Scientist: How does an antibody grip a surface where aromatic rings sit among acidic side chains and loop backbone? The target is a DUF3768 domain-containing protein from Sphingomonadales.

Target sequence: MTAGTLSRSERIGRLNDRARQAMGLACVAVATEGFRGLPEADQSRVRELVETYDAFTPDNDPYGERDFGTIYRDEDGRWTTSYPAQGKPTEKVFWKIDAYDRALQFGSEDPANPAVTRRVLTIMLASEY

Starting Fv: VH: QVQLQESGPGLVAPSQSLSITCTVSGFSLSVNAINWVRQPPGKGLEWLGMIWLFPARRYNSALKSRLSISKDNSKSQVFLKMNSLHTDDTARYYCAREDFKELKYWGQGTTVTVSS VL: DIVLTQSPASLSASVGETVTITCRASGNTEKRIAWYQQKQGKSPQLLVYYASYLADGVPSRFSGSGSGTQYSLKINSLQPDDFGSYYCQHHDSSSKTFGGGTKLEIK

Structure prediction before any mutation:
């Protein structure tokens, strides 16, 4: 197979990477009420970790579309993309990307086609999910 | 804990409209998609449609001219409406929540009979 | 739209046997296949997602496999609680399609 033959999942994953890495420019970015209740510095740090997120594994991203991830706060108040080695998380934040039609009225007819798709990235507390 | 419960009319006449309410608890509709699935007596499952955050919707293409899905996030309720009923629309109707893009959490379902 | 054809439509088997149910898709589903179990009078329950991953709490005697257009659910050492109906399901990001189902009956 040539380098120009990508699976549908990998094509969607690359579009999701672009949306996440250029949040607000390449997607509609949404923060839930619970996430907005965090201190502003925590919100900013989490957004940075979402933009640079690469902690995908076959177990947490079985479809290979890179459209969901978890960010943890440890007992020292530090945010990480890995489950804390010591203690348990004091907060958990999820992010996810969903593909809609351009008018946000229906699901996208083809998430692999950016011409008919508008991506929405949502950041939320795990308790909201 | 995640829970979903359907509530519907039981018996409806042909050519009329069906309305079913899915009441949810243990999660927020503002961040979770809800799907509708039906099952005629003795037959298989048929996906009807789904509703997302904004709310965005998607419908089974064979039924979309008769379906409308809506929700009220503040009441934790999702609504299914189907117009121009036929006796073939007799079924158990389920609402279900997605998790990892799959329908992991299901209501008990509510039976609707379309009969004269 | 993708059409899913399940085989067999019904199957009789004894406790302790191993059975295999198949699901054929009209086009490449890229492993976007789930399997659901529905016991008589109950709501469907997710068994398998992404063709082969077991949902939480599902015994390891269930296994899913396949790629492209051909998928299978295998049940080793059938237990009395395994009898009921099984559905494969395809999804993309915005829609879902079920197979016609396989009814598994005790012999």
């Amino acid at each position: 197979m040539t380098a120009g033959t990508l699976s549908r999942s990998e094509r969607i994953g690359r579009l999701n990477d672009r949306a996440r890495q250029a949040m607000g420019l390449a997607c509609v970015a949404v923060a839930t009420e619970g996430f907005r209740g965090l201190p502003e510095a925590d919100q900013s740090r989490v957004r940075e970790l979402v933009e640079t997120y690469d902690a995908f594994t076959p177990d947490n991203d079985p479809y290979g579309e890179r459209d969901f991830g978890t960010i943890y706060r440890d007992e020292d108040g530090r945010w990480t993309t890995s489950y804390p080695a010591q203690g348990k998380p004091t907060e958990k934040v999820f992010w996810k990307i969903d593909a809609y039609d351009r008018a946000l009225q229906f699901g996208s007819e083809d998430p692999a086609n950016p011409a008919v798709t508008r991506r929405v990235l949502t950041i939320m507390l795990a308790s909201e999910y | 804990q995640v829970q979903l419960q359907e509530s519907g009319p039981g018996l409806v006449a042909p050519s009329q409209s069906l309305s079913i309410t899915c009441t949810v608890s243990g999660f927020s509709l503002s961040v979770n998609a809800i799907n509708w699935v039906r099952q005629p007596p003795g037959k298989g499952l048929e996906w009807l449609g789904m509703i997302w955050l904004f709310p965005a919707r998607r419908y089974n293409s064979a039924l979309k001219s008769r379906l409308s899905i809506s929700k009220d996030n503040s009441k934790s309720q999702v609504f299914l409406k189907m117009n121009s009923l036929h006796t073939d629309d007799t079924a158990r109707y389920y609402c279900a929540r997605e998790d990892f893009k799959e329908l992991k959490y299901w209501g008990q379902g509510t039976t609707v009979t379309v009969s004269s | 739209d993708i059409v899913l054809t399940q085989s067999p439509a019904s199957l009789s088997a004894s406790v302790g046997e191993t059975v295999t149910i198949t699901c054929r898709a009209s086009g490449n589903t890229e492993k976007r296949i789930a399997w659901y179990q529905q016991k008589q009078g109950k709501s469907p329950q997710l068994l398998v997602y992404y063709a082969s991953y077991l949902a939480d709490g599902v015994p390891s005697r269930f296994s899913g496999s396949g790629s492209g257009t051909q998928y299978s659910l295998k049940i080793n050492s059938l237990q009395p609680d395994d009898f009921g109906s099984y559905y494969c399901q395809h999804h993309d990001s915005s829609s879902k399609t079920f197979g016609g189902g396989t009814k598994l009956e005790i012999k």

Colleague: It has to balance nonpolar packing against the cost of stripping water from polar groups. All structures and outcomes here are computed, not measured, and may be mistaken. Numbering is sequential along each chain; antibody residues are marked heavy or light, and unmarked ones are the target's.

Scientist: Is heavy A56->L worth synthesizing for tighter binding?

Colleague: No, it is predicted to bind far worse. This CDR-H2 alanine rests against Y100, Q105 and F106. Leucine may be too bulky, though there is no reliable pose to confirm that.

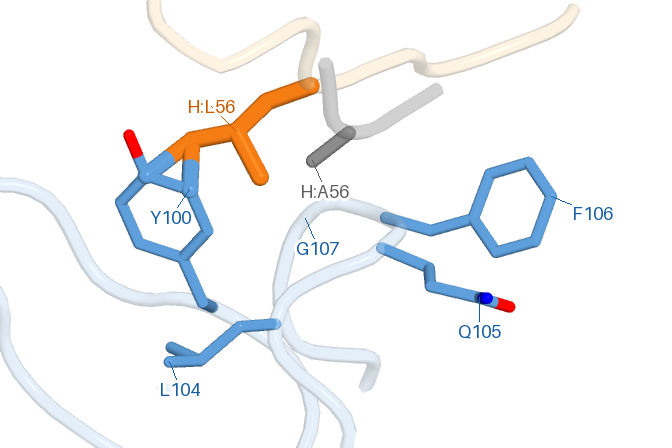
Heavy A56->L near Y100, Q105 and F106, with the old side chain gray, the new orange and target residues blue. These views use one predicted model apiece and draw its polar contacts as dashes; the text follows the consensus of the predictions, so the two can differ.

Scientist: What happens to binding with heavy N32->F/F54->L/K101->F?

Colleague: Predicted binding deteriorates sharply. Originally, heavy N32 touches Y129, heavy F54 meets V30, Y100 and V120, and heavy K101 forms salt bridges with E65 and D67. Losing that charge is a plausible cause, but the variant cannot be placed confidently.

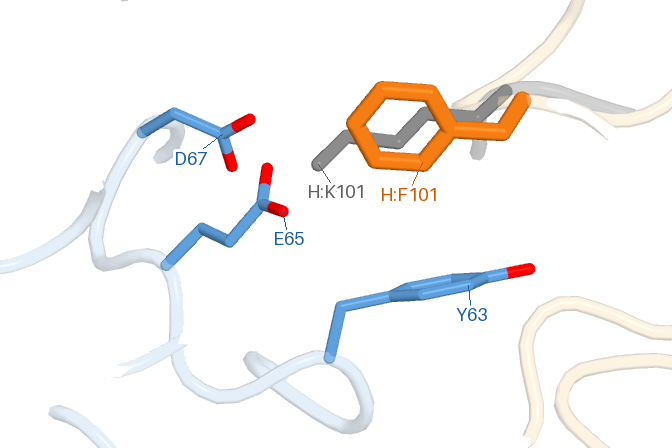
Heavy K101->F near Y63, E65 and D67, laid onto the incumbent's pose.

Scientist: True or false: heavy F54->G/R57->W/R58->Y binds less tightly than the incumbent.

Colleague: True, as modelled. These CDR-H2 replacements remove a packing ring, alter a residue whose backbone pairs with Q105 and G107, and remove heavy R58's charge opposite E109. Any could matter, and the new contacts are uncertain.

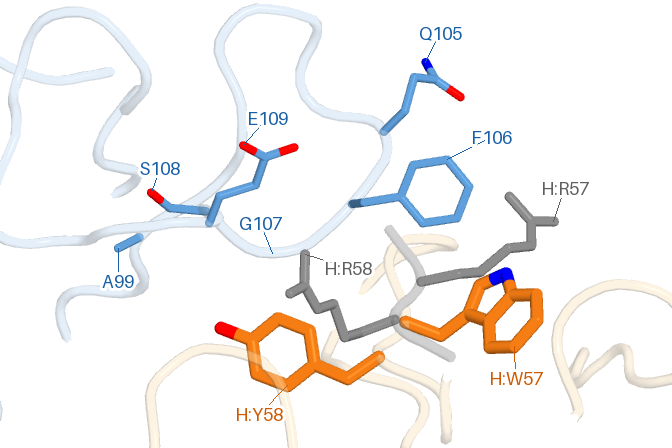
Heavy R57->W/R58->Y near Q105, F106, G107 and E109.

Scientist: What happens if we go with heavy L53->V?

Colleague: Predicted binding is roughly unchanged, so the starting design stays. Leucine only grazes K96, Y100 and T122, and valine grazes Y100, so there is apparently little to lose.

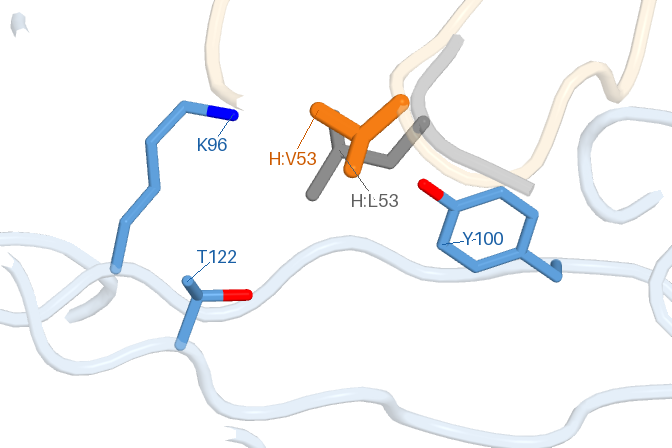
Heavy L53->V near K96, Y100 and T122.

Scientist: Does heavy D99->L/heavy K101->Y/light I33->L improve binding?

Colleague: No, it is expected to bind far worse. In the incumbent, heavy D99 brushes Y129 and light I33 makes no lasting contact. Suspicion again falls on the lost CDR-H3 lysine, though no trustworthy pose emerges and the other replacements could disturb the loops.

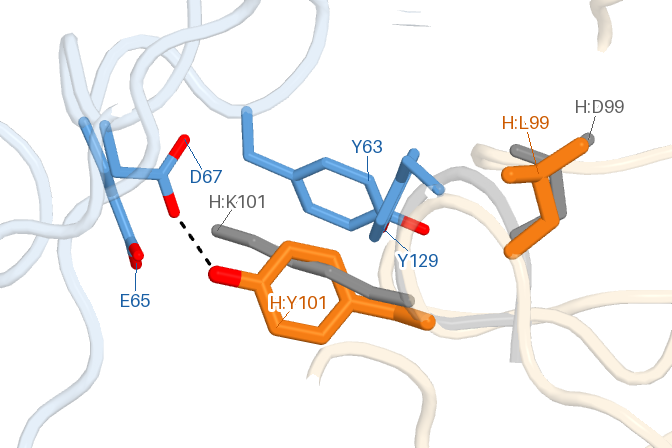
Heavy D99->L/K101->Y near Y63, E65, D67 and Y129.

Scientist: If we make heavy R58->H/heavy F100->W/light Y53->E, do we lose affinity?

Colleague: Yes, predicted affinity falls. Heavy R58 pairs with E109, heavy F100 skims Y63 and Y129, and light Y53 leans on P62. Removing a positive charge and adding a negative one may suit this acidic surface poorly, but the variant's geometry is unresolved.

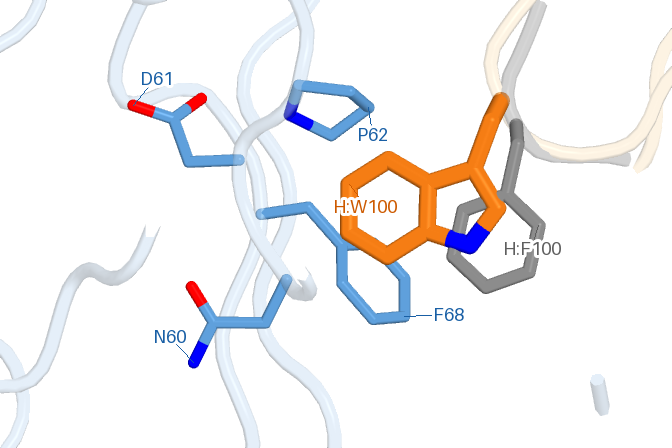
Heavy F100->W near N60, D61, P62 and F68.

Scientist: Is heavy V31->T/heavy F54->L/light H91->S worth synthesizing?

Colleague: Yes, it is predicted to bind better and becomes the incumbent. In CDR-H1, threonine keeps valine's packing against M124, E128 and Y129 while adding a hydrogen bond to the E128 backbone. Heavy L54 retains Y100 and V120 but loses V30, and light S91 gives up Y63. Heavy S28 also loses its backbone bond to E128. The threonine hydroxyl may help, but this step doesn't isolate it.

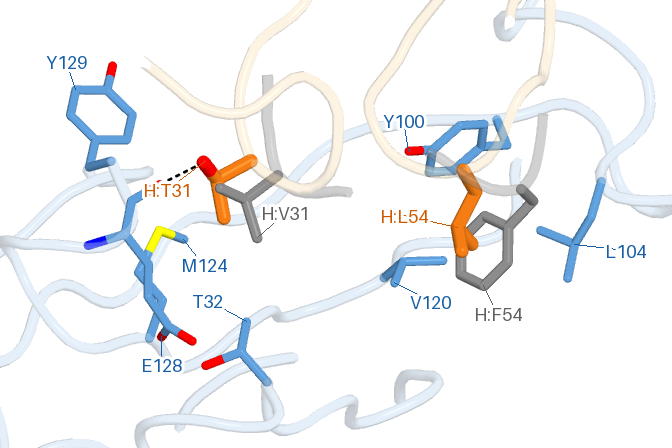
Heavy V31->T/F54->L near Y100, V120, M124, E128 and Y129.

Scientist: What happens when the antibody carries heavy W52->F?

Colleague: Modelled binding improves, and the replacement is kept. Both rings contact D98, Y100 and G107. The gains lie nearby: heavy L53 reaches T122, heavy R57 adds a hydrogen bond to Q105, and heavy Y59 meets F106. Perhaps the smaller ring lets CDR-H2 settle closer.

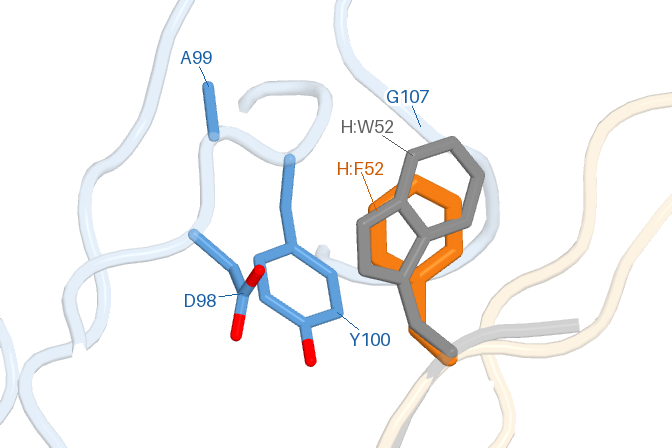
Heavy W52->F near D98, Y100 and G107.

Scientist: True or false: heavy T31->V/R57->I/F100->G weakens binding.

Colleague: True, by prediction. Valine cannot make threonine's bond to the E128 backbone, isoleucine keeps the backbone pairing with G107 but loses Q105, and glycine removes the ring now lying against F68. These losses may share the blame.

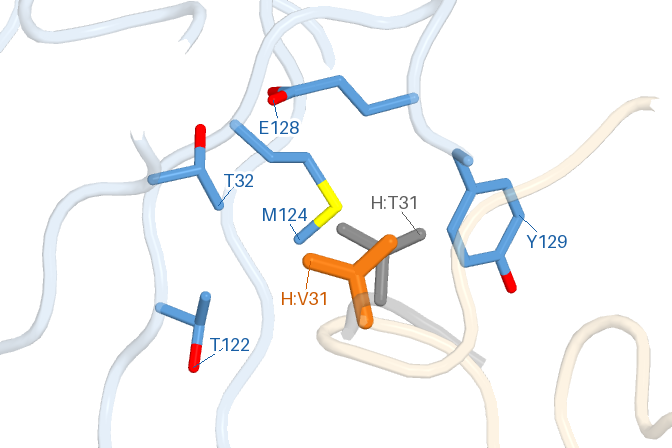
Heavy T31->V near M124, E128 and Y129.

Scientist: What if we go with light R32->Y?

Colleague: Predicted binding improves, giving a new incumbent. The CDR-L1 arginine bonds to S9, touches Y63 and forms a salt bridge with E65. Tyrosine lies against R8, S9, Y63 and E65, hydrogen-bonding to E65. Salt bridges also appear from light E30 to R11 and heavy R58 to E109. Broader packing seems to outweigh the lost charge.

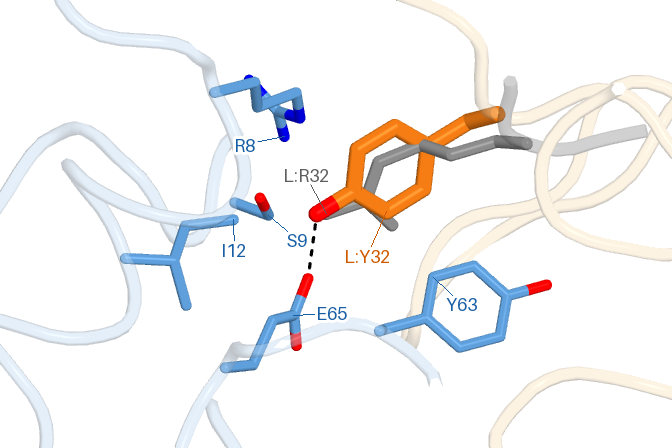
Light R32->Y near R8, S9, Y63 and E65.

Scientist: Does heavy L53->P/heavy R57->V/light Y53->R make it bind better?

Colleague: Yes, computed binding goes up, and all three carry forward. Proline settles against D98, which leucine scarcely reaches. Valine trades the Q105 bonds for packing against F106 while keeping the G107 backbone bond. In CDR-L2, arginine bonds to the P62 backbone, replacing a tyrosine that has lost contact. Proline might also stiffen its loop, but the credit can't be divided.

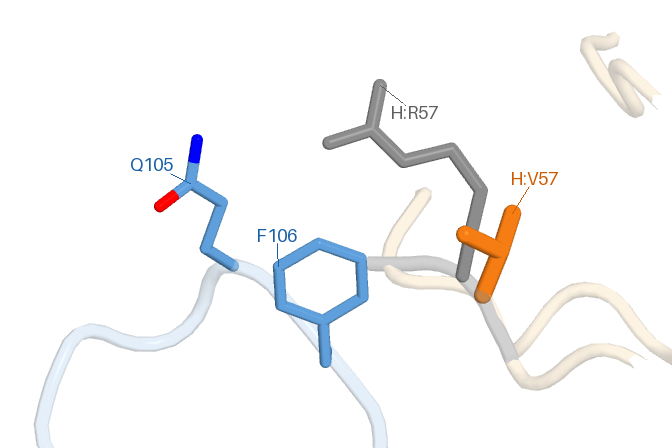
Heavy R57->V near Q105 and F106.

Scientist: With heavy D99->S/heavy E102->P/light D92->S, do we lose affinity?

Colleague: No, predicted affinity holds about level, and the incumbent stays. The serines give up a faint Y129 contact and light D92's salt bridge to R8. Proline still touches Y63 but lacks glutamate's hydrogen bond. New Y63 contacts from heavy F100 and light Y50 may compensate.

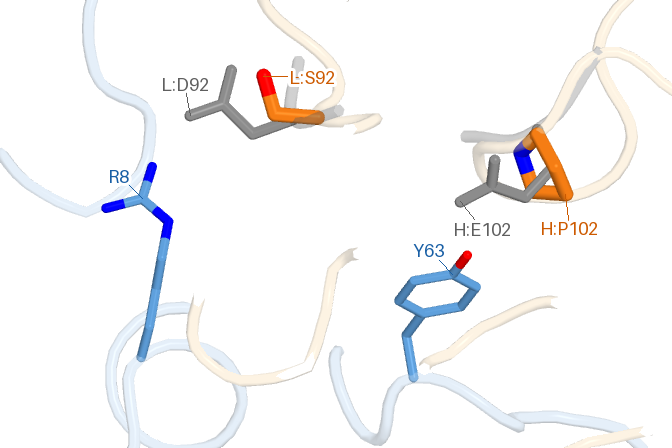
Heavy E102->P/light D92->S near R8 and Y63.

Scientist: Is heavy A56->V/heavy K101->L/light Y32->Q worth making?

Colleague: No, expected binding is far worse. This step enlarges the alanine beside Y100 and F106, removes the charge facing E65 and D67, and drops the ring against R8, S9 and Y63. Each could hurt, and no dependable pose distinguishes them.

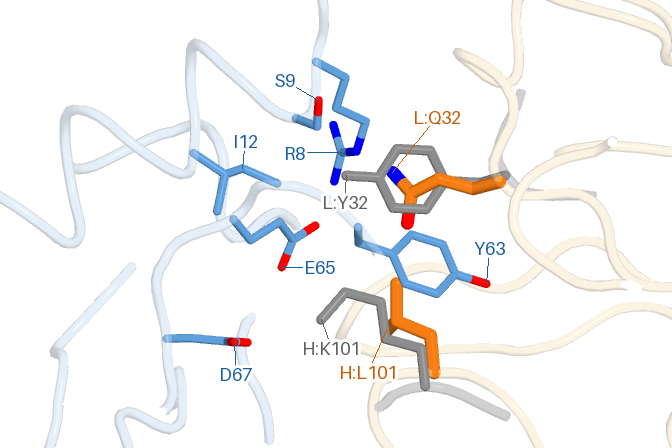
Light Y32->Q/heavy K101->L near R8, S9, Y63, E65 and D67, laid onto the incumbent's pose.

Scientist: What happens to binding with heavy L54->Y/A56->F/E102->S?

Colleague: It is predicted to deteriorate greatly. Tyrosine loses leucine's V120 contact and backbone bond to Y100, while serine keeps a hydrogen bond to Y63 without the packing. Phenylalanine adds L104 and Q105, yet heavy S28 and heavy T31 lose backbone bonds to Y129 and K96. The extra bulk may shift the heavy chain.

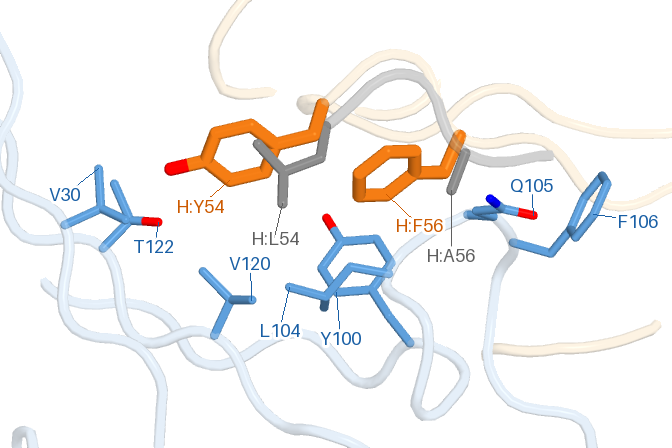
Heavy L54->Y/A56->F near Y100, L104, Q105, F106 and V120.

Scientist: True or false: heavy A56->L weakens the present incumbent's binding.

Colleague: True, and the predicted loss is large. Leucine touches L104 and Q105 as well as alanine's partners, Y100 and F106, but heavy T31 loses its bond to K96. The contacts hardly explain so large a drop; leucine may act as a wedge.

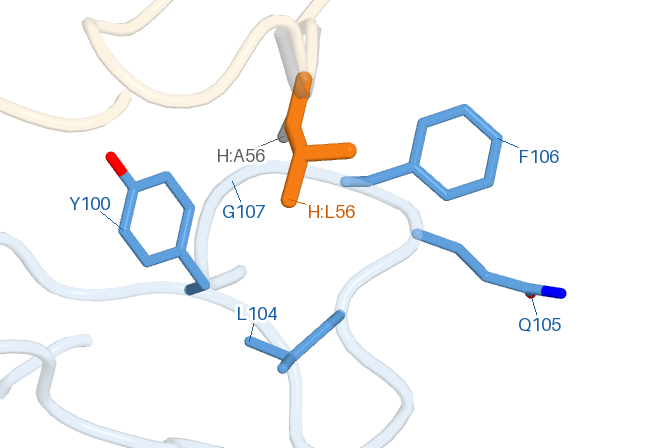
Heavy A56->L near Y100, L104, Q105 and F106.

Scientist: Which design comes out best?

Colleague: The one carrying heavy V31->T/W52->F/L53->P/F54->L/R57->V and light R32->Y/Y53->R/H91->S. It is predicted to bind far better than the start, with a confidently modelled interface.

Final Fv: VH: QVQLQESGPGLVAPSQSLSITCTVSGFSLSTNAINWVRQPPGKGLEWLGMIFPLPAVRYNSALKSRLSISKDNSKSQVFLKMNSLHTDDTARYYCAREDFKELKYWGQGTTVTVSS VL: DIVLTQSPASLSASVGETVTITCRASGNTEKYIAWYQQKQGKSPQLLVYYASRLADGVPSRFSGSGSGTQYSLKINSLQPDDFGSYYCQHSDSSSKTFGGGTKLEIK

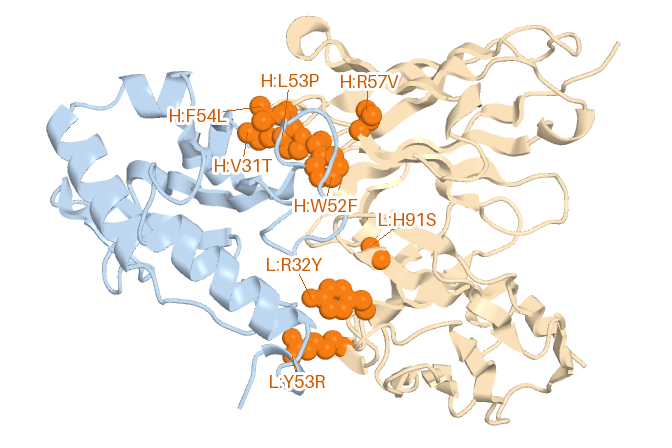
The final complex, with the target pale blue, the antibody pale orange and changed side chains as orange spheres.

Scientist: So what does this target want from a binder?

Colleague: The predictions favor a compact CDR-H2 against Y100, F106 and G107, and aromatic packing around Y63. Single replacements support phenylalanine at heavy 52, alanine at heavy 56 and tyrosine at light 32.

Combined replacements suggest, less firmly, a positive lysine at heavy 101 facing E65 and D67, threonine at heavy 31 for the E128 backbone, and arginine at light 53 for the P62 backbone. They also favor modest nonpolar residues at heavy 53, 54 and 57. Avoid enlarging heavy 56, even when that adds contacts, and be wary of trading the heavy 101 charge for a hydrophobic or aromatic side chain.